# Edits to a minibinder against PNLIP

Target, PNLIP from Branchiostoma: MEPSCTSGLWWVALVLVVTTTRVNAQGLEVCYNGLGCFSNAAPFFSAQRPLSLLPQSPADVGTTFGLFTRENPTTGKRETLLAERDDLLENSTFNERKKTKFIIHGFQSNGHTSWVYDLTDELLIEGDYNVIVVDWKDGASRSYTQAAANTRVVAAETERLIRYLNNRTRADWTQMHIIGHSLGAHTAGYVGHRLGSLGRITGLDPAEPLFENSDPLVRIDPTDAAFVDIIHTDGSSILTVGFGLDQPVGDVDFYPEGGARQPGCGTESIPSKIFSDGFQGEKLCSAKGALSCSHSRAIELFTESINSPCQFTAYPCSR

Starting design: MKELVEFLEAANFPKETFILFKLTVLKALTKEYQKRVGEEDGEQFLKNMQEIMATLDAYHEKNYF

Here is the predicted structure of the unmutated complex.
Amino acid sequence: MEPSCTSGLWWVALVLVVTTTRVNAQGLEVCYNGLGCFSNAAPFFSAQRPLSLLPQSPADVGTTFGLFTRENPTTGKRETLLAERDDLLENSTFNERKKTKFIIHGFQSNGHTSWVYDLTDELLIEGDYNVIVVDWKDGASRSYTQAAANTRVVAAETERLIRYLNNRTRADWTQMHIIGHSLGAHTAGYVGHRLGSLGRITGLDPAEPLFENSDPLVRIDPTDAAFVDIIHTDGSSILTVGFGLDQPVGDVDFYPEGGARQPGCGTESIPSKIFSDGFQGEKLCSAKGALSCSHSRAIELFTESINSPCQFTAYPCSR
Amino acid sequence: MKELVEFLEAANFPKETFILFKLTVLKALTKEYQKRVGEEDGEQFLKNMQEIMATLDAYHEKNYF
Repeated sequence: MEPSCTSGLWWVALVLVVTTTRVNAQGLEVCYNGLGCFSNAAPFFSAQRPLSLLPQSPADVGTTFGLFTRENPTTGKRETLLAERDDLLENSTFNERKKTKFIIHGFQSNGHTSWVYDLTDELLIEGDYNVIVVDWKDGASRSYTQAAANTRVVAAETERLIRYLNNRTRADWTQMHIIGHSLGAHTAGYVGHRLGSLGRITGLDPAEPLFENSDPLVRIDPTDAAFVDIIHTDGSSILTVGFGLDQPVGDVDFYPEGGARQPGCGTESIPSKIFSDGFQGEKLCSAKGALSCSHSRAIELFTESINSPCQFTAYPCSR
Repeated sequence: MKELVEFLEAANFPKETFILFKLTVLKALTKEYQKRVGEEDGEQFLKNMQEIMATLDAYHEKNYF
């Protein structure tokens, strides 16, 4: 039997199927040793979040932390860090006197994608950092709704590692920076909220489904770090087909192209001192970032901006 | 829900297409639910939406993981 091809008819079929089935209750809370408890009640359930699942266990989510440094860059094997594993920390190149940058991937992605390596490389060129990749591939490969819930466990595990590093080495999270893409952007927000006084969060096209217009407690927001900067793009990739947030959610929100036309797009940029403090480049650039919008494009723009001699011109939205 | 599963089996989406389909359904149903919050049929719509998405997720688990 061929299904209906018209959108109106398949919507009707979905409604009819639902009216003949029973609704299943969800549990209200799960607790995981060392991470605390996670409720699916308000504000995690709301009009903006009508599907509020409980996160899966830490073992199911599978969060791991991989360290890269200038002493062991991406051409080497990443060094595993784990809370309570002093031997792993002691045998690593982690240095508490260096600033630490975390990279958190999003839905259906993992910590071994090329963009993670490229961003790590550019960061290590820019500065002598600890770069820690948060890989949650198993938890991110569930349904979107489950992956969205799982970010809360990823964040709790990341918080646990940061507190462990502070306890063992006095590493200072007021000097740490978390960079998250898609669901990883909201994960970064949760880490910042759990820690308090986190130095910086960069959100790369934060995920829209279940997050747009939601309570700030359930998404990235300006209170999650001392400085929160966001790059918004219109994704066209299969995983990001226009599913990035539209609303501003940082201290500074950048919208490279995508709706509002920017002066200088596509041509020689005017030298300018009007750059935002949070996102800057040097010298005139082609309008390379102005010609495409995608969920992954935020990553490319941020990665390019790190060491680019070209300026990325930004103008305040007065209205 | 048997009819939804039969449709999915007949459609036989590639994995990436099915993921996009689920996200599209989620967005559409979320927007529709927001219009019905506080309306007489809002609670029933929410229950129906939850079951649709649970069915899609269960299908995903069985056929793509």

All structures and effects on binding described here were computed, and none was measured experimentally.

## 1. Q34->R

Binder Q34, in helix 2, rested against target A47. Its replacement by arginine scored below the starting design, which remained the working design. The binder shifted, and R34 only grazed target A47, Q48 and E212, suggesting that the longer, charged side chain found no firm partner.

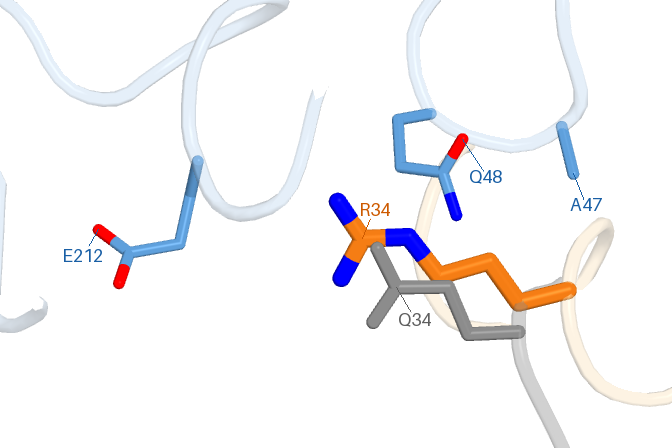
Q34->R near target A47, Q48 and E212, with the old side chain gray, the new one orange and target residues blue. The close-ups each come from a single predicted structure, whose polar contacts are dashed; a bond that most other predictions lack is treated as absent in the text.

## 2. L23->F and L26->R

In helix 2, binder L23 lay against target Y144 and F243, and binder L26 against target Y144 and L210. The double edit was a far poorer predicted binder and was dropped. It could not be placed reliably on the target. Extra bulk or a charge within this hydrophobic patch might have been responsible.

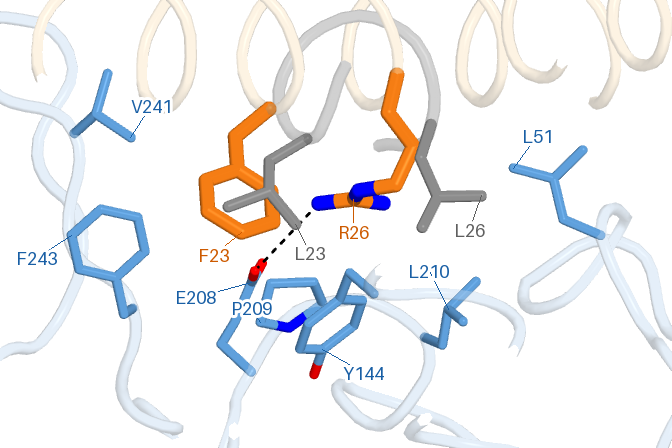
L23->F and L26->R among target residues including Y144, L210 and F243.

## 3. Y33->I and L46->I

Binder Y33 (helix 2) touched target A47 and P50, while binder L46 (helix 3) touched target F45 and P50. With isoleucine at both positions, the variant scored below the working design. I33 kept only target P50, I46 merely brushed it, and binder Q34 lost target A47. The β-branched side chains probably reached this loop less well.

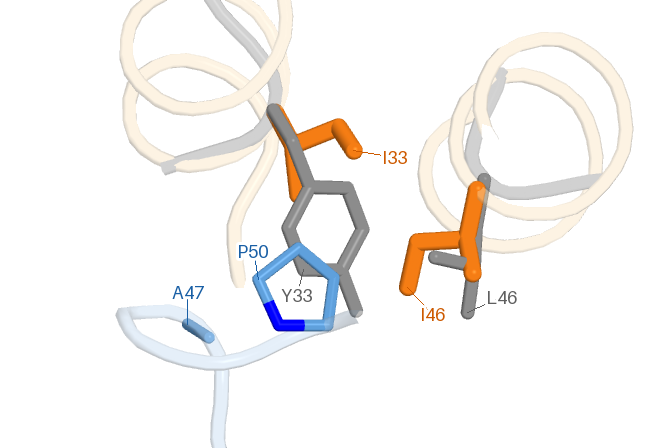
Y33->I and L46->I beside target A47 and P50, with the old binder overlaid on the new pose.

## 4. M53->F

Binder M53, in helix 3, leaned on target L51. Phenylalanine made a better predicted binder and was carried forward. F53 kept that contact, and in the shifted pose hydrogen bonds formed from binder K15 to target Q108 and from binder D57 to target S143 and T145. The rigid ring may have seated the helices more favorably.

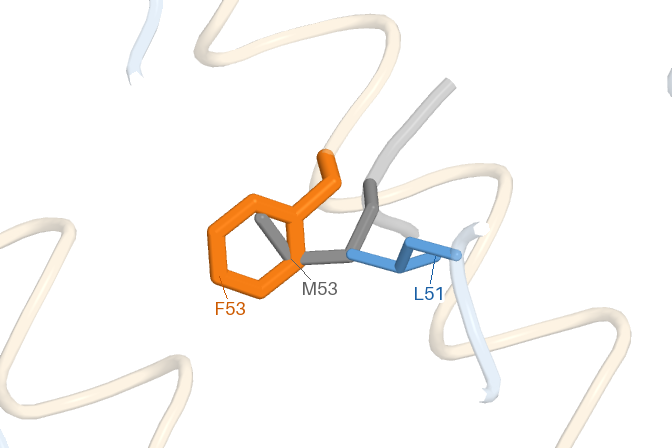
M53->F beside target L51.

## 5. F13->P and L46->Y

Binder loop residue F13 had no consistent target contact, whereas L46 met target F45 and P50. Together the edits scored below the working design. Y46 kept both partners, but binder Q50 lost its contact with target L51 and its hydrogen bond to the target P50 backbone. The larger ring may have displaced helix 3, although proline could also have altered the binder's loop.

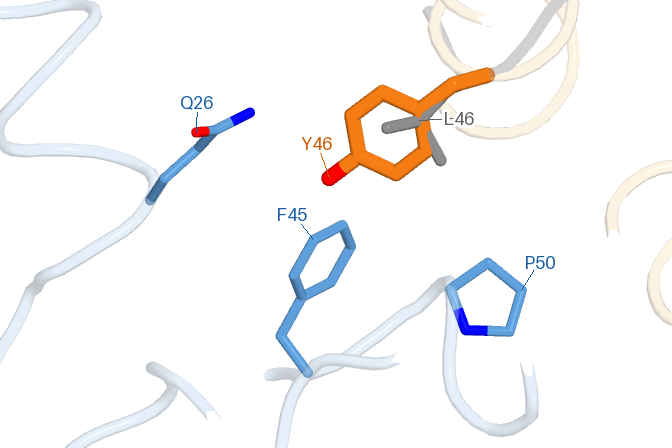
L46->Y near target Q26, F45 and P50.

## 6. E61->D

Binder E61, in helix 3, formed a salt bridge with target R142. Aspartate scored about level with the working design and was not adopted. The bridge survived, though binder K27 lost touch with target F243. Either acidic side chain apparently had enough reach.

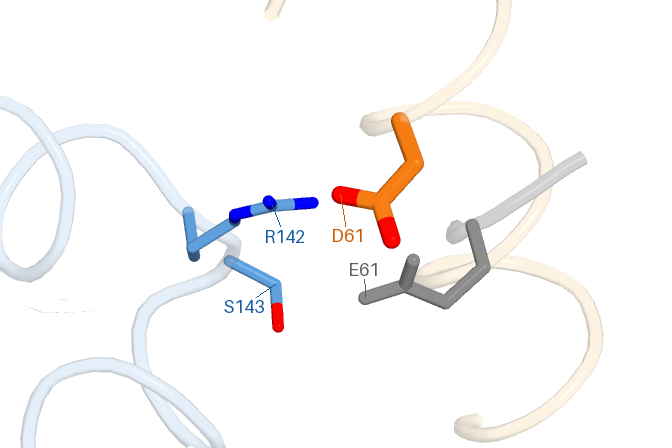
E61->D near target R142 and S143.

## 7. L23->Y

This round placed tyrosine where binder L23 contacted target Y144 and F243. The result was a far poorer predicted binder. Y23 added contacts with target F107 and P209, but binder K27 lost its salt bridge to target E208 and its contacts with target V241 and F243. The bulky ring probably gained neighbors at the expense of the surrounding fit.

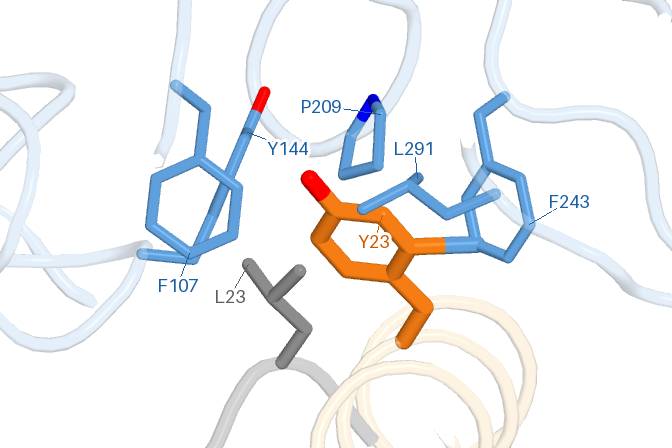
L23->Y among target F107, Y144, P209 and F243.

## 8. K15->M and T30->D

In helix 2, binder K15 hydrogen-bonded to target Q108, and binder T30 sat against target Q48 and P50. The pair of edits scored far below the working design, and no reliable binding arrangement emerged. Methionine lacked lysine's hydrogen-bond donor, and aspartate brought charge toward a nonpolar proline ring. Either could have contributed.

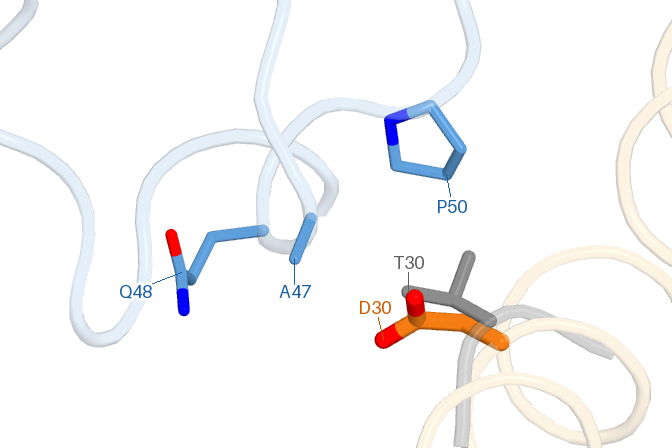
T30->D near target A47, Q48 and P50.

## 9. I19->L

Binder I19, in helix 2, touched target F107 and Q108. Leucine gave a poorer predicted binder. L19 retained only target Q108, while binder K27 lost target V241 and binder H60 lost target S141 and R142. Because the two side chains are isomers, shape seemed to matter here beyond hydrophobicity.

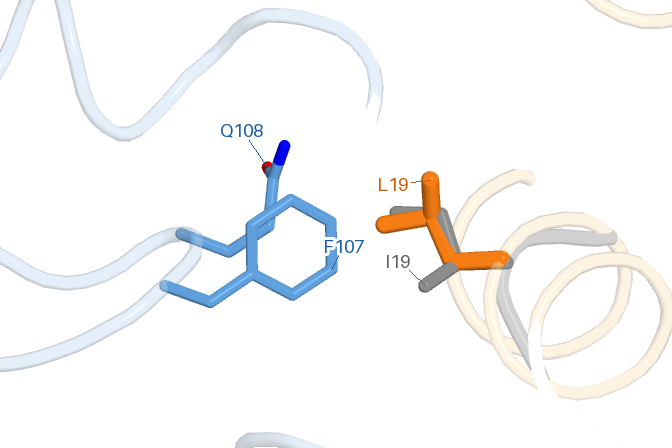
I19->L beside target F107 and Q108, with the old binder overlaid on the new pose.

## 10. L20->K and F65->Y

Binder L20 (helix 2) contacted target F243, and the binder's terminal F65 lay against target S141 and R142. This combination scored above the working design, and both edits were kept. Y65 retained its partners and added a hydrogen bond to target R142, whose backbone also gained one from binder H60. K20 only skimmed target F243, and binder K27 lost target E208 and V241. The new hydrogen bonds may have outweighed these losses, but neither edit was tested alone.

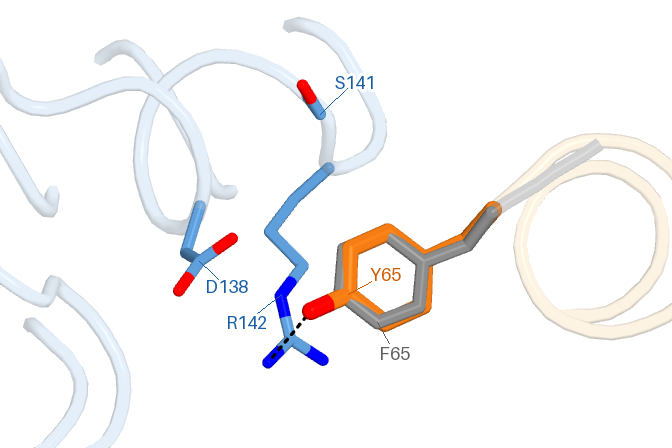
F65->Y near target D138, S141 and R142.

## 11. L23->W and L46->M

Binder L23 now nestled among target Y144, P209 and F243, and binder L46 still met target F45 and P50. Editing both produced a far poorer predicted binder, with no dependable placement. Crowding by tryptophan would fit the earlier results with aromatic residues at position 23, though methionine's effect was not separated.

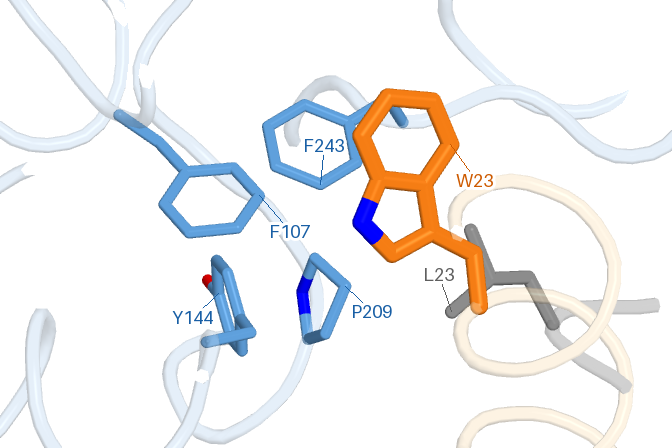
L23->W among target F107, Y144, P209 and F243.

## 12. K15->R and F53->A

Binder K15 donated a hydrogen bond to target Q108, and binder F53 rested on target L51. The variant scored below the working design. Both new residues kept those partners, but target T145 now hydrogen-bonded to binder K22 instead of D57. Alanine may have undone the seating gained in round 4, although arginine could have shared responsibility.

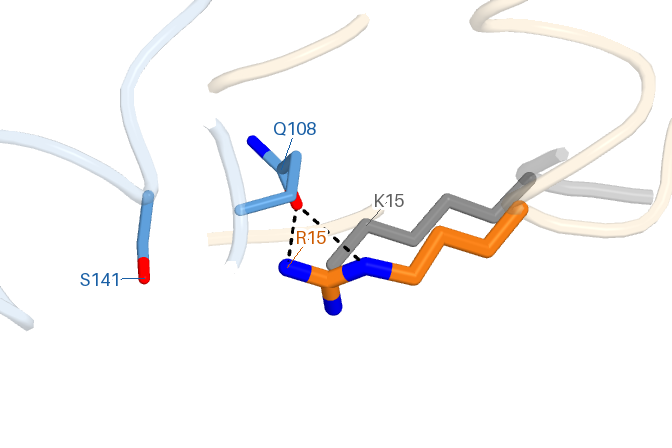
K15->R near target Q108 and S141.

## 13. H60->Q

Binder H60, in helix 3, hydrogen-bonded to the target backbone at S141 and R142 and lay against R142 and S143. With glutamine, the design was a poorer predicted binder. Q60 made no lasting contact, and binder K15, L23 and D57 also lost interactions, although binder V37 reached target A47. The compact histidine ring probably suited this backbone better than a flexible amide.

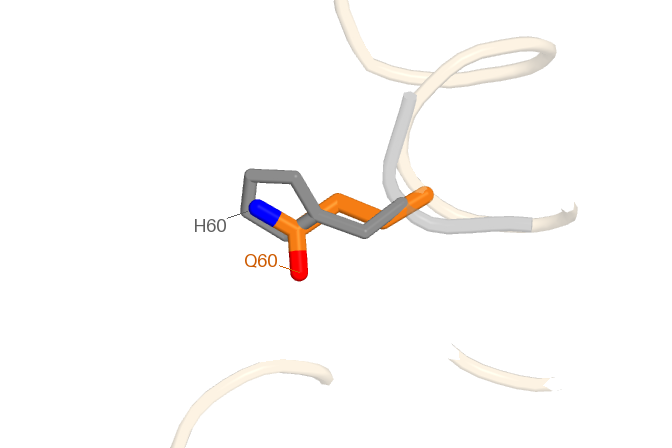
H60->Q, with the old binder overlaid on the new pose and no target residue close enough to draw.

## 14. K22->Y

Binder K22, in helix 2, made only glancing contact with target S143, Y144 and T145. Tyrosine scored far above the working design and was adopted. Y22 settled against target S143 and Y144 and hydrogen-bonded to both the backbone and side chain of target T145, which lost its bond to binder D57. The ring likely filled an underused space while positioning its hydroxyl for bonding.

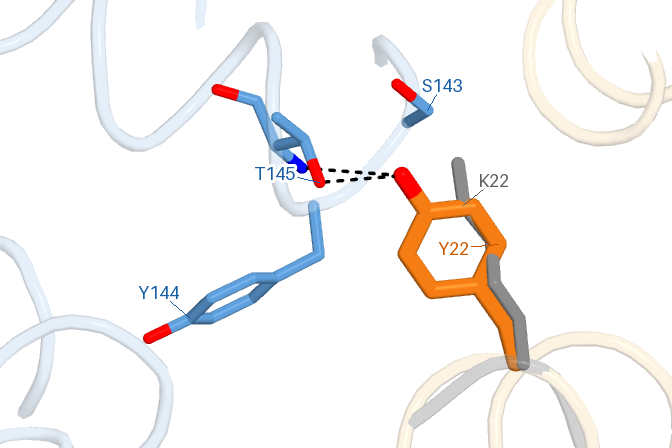
K22->Y beside target S143, Y144 and T145, with the old binder overlaid on the new pose.

## 15. E40->Y

Binder E40, in a loop, had no regular partner on the target. Tyrosine left predicted binding essentially unchanged and was not retained. Some contacts appeared elsewhere as the pose moved, but Y40 itself stayed unengaged, consistent with a position outside the interface.

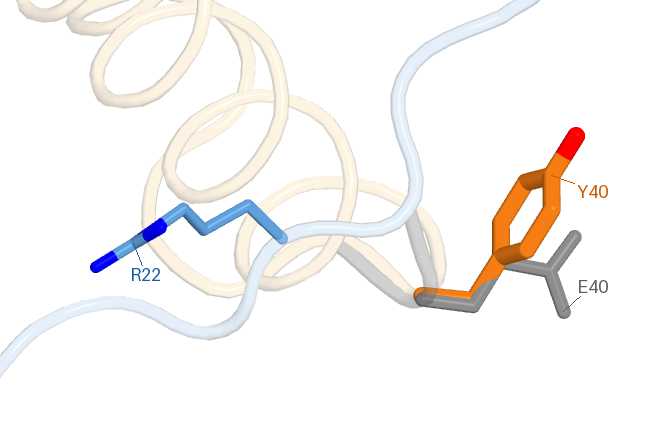
E40->Y with target R22.

## 16. Y22->R

Binder Y22 lay along target S143 and Y144 and hydrogen-bonded to target T145. Arginine made a far poorer predicted binder, so tyrosine stayed. R22 kept a hydrogen bond to the T145 side chain but lost the backbone bond and the close packing. Like lysine, it appeared to be a poor substitute for a ring here.

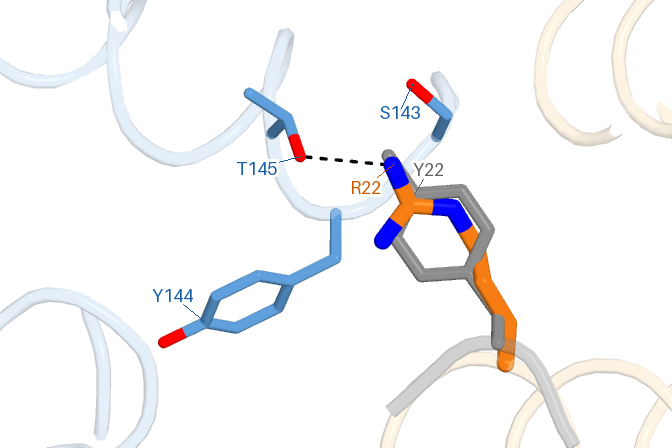
Y22->R beside target S143, Y144 and T145.

## Final design and target preferences

The best design came from round 14 and carried L20->K, K22->Y, M53->F and F65->Y. It was a far better predicted binder than the start, with a confidently modelled interface.

Final sequence: MKELVEFLEAANFPKETFIKFYLTVLKALTKEYQKRVGEEDGEQFLKNMQEIFATLDAYHEKNYY

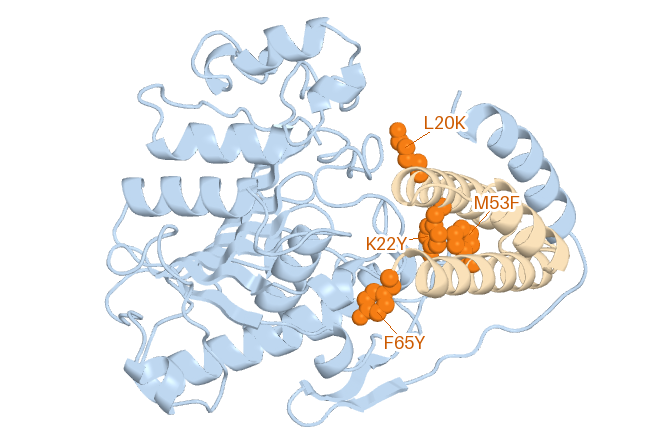
The final complex, with the target pale blue, the binder pale orange and side chains that differ from the start as orange spheres.

Along target S141 to T145, the predictions favored rings able to both pack and hydrogen-bond. The clearest case was binder Y22, followed by H60, while Y65 was supported only jointly with K20. Either acidic residue at binder position 61 paired with target R142, and binder D57 and K15 supplied hydrogen bonds to target S143 and Q108, respectively.

On the hydrophobic surfaces, the predictions favored a close match in shape: isoleucine at binder position 19 against target F107, leucines at 23 and 26 around target Y144, and phenylalanine at 53 against target L51. Binder T30, Y33, Q34 and L46 covered the target loop from F45 to P50, and no variant that replaced them scored as well.

The predictions disfavored aromatic bulk at binder position 23 and long, positively charged side chains at 22 and 34. Charge at 26 or 30 and alanine at 53 also looked unfavorable, though each was seen only alongside another edit.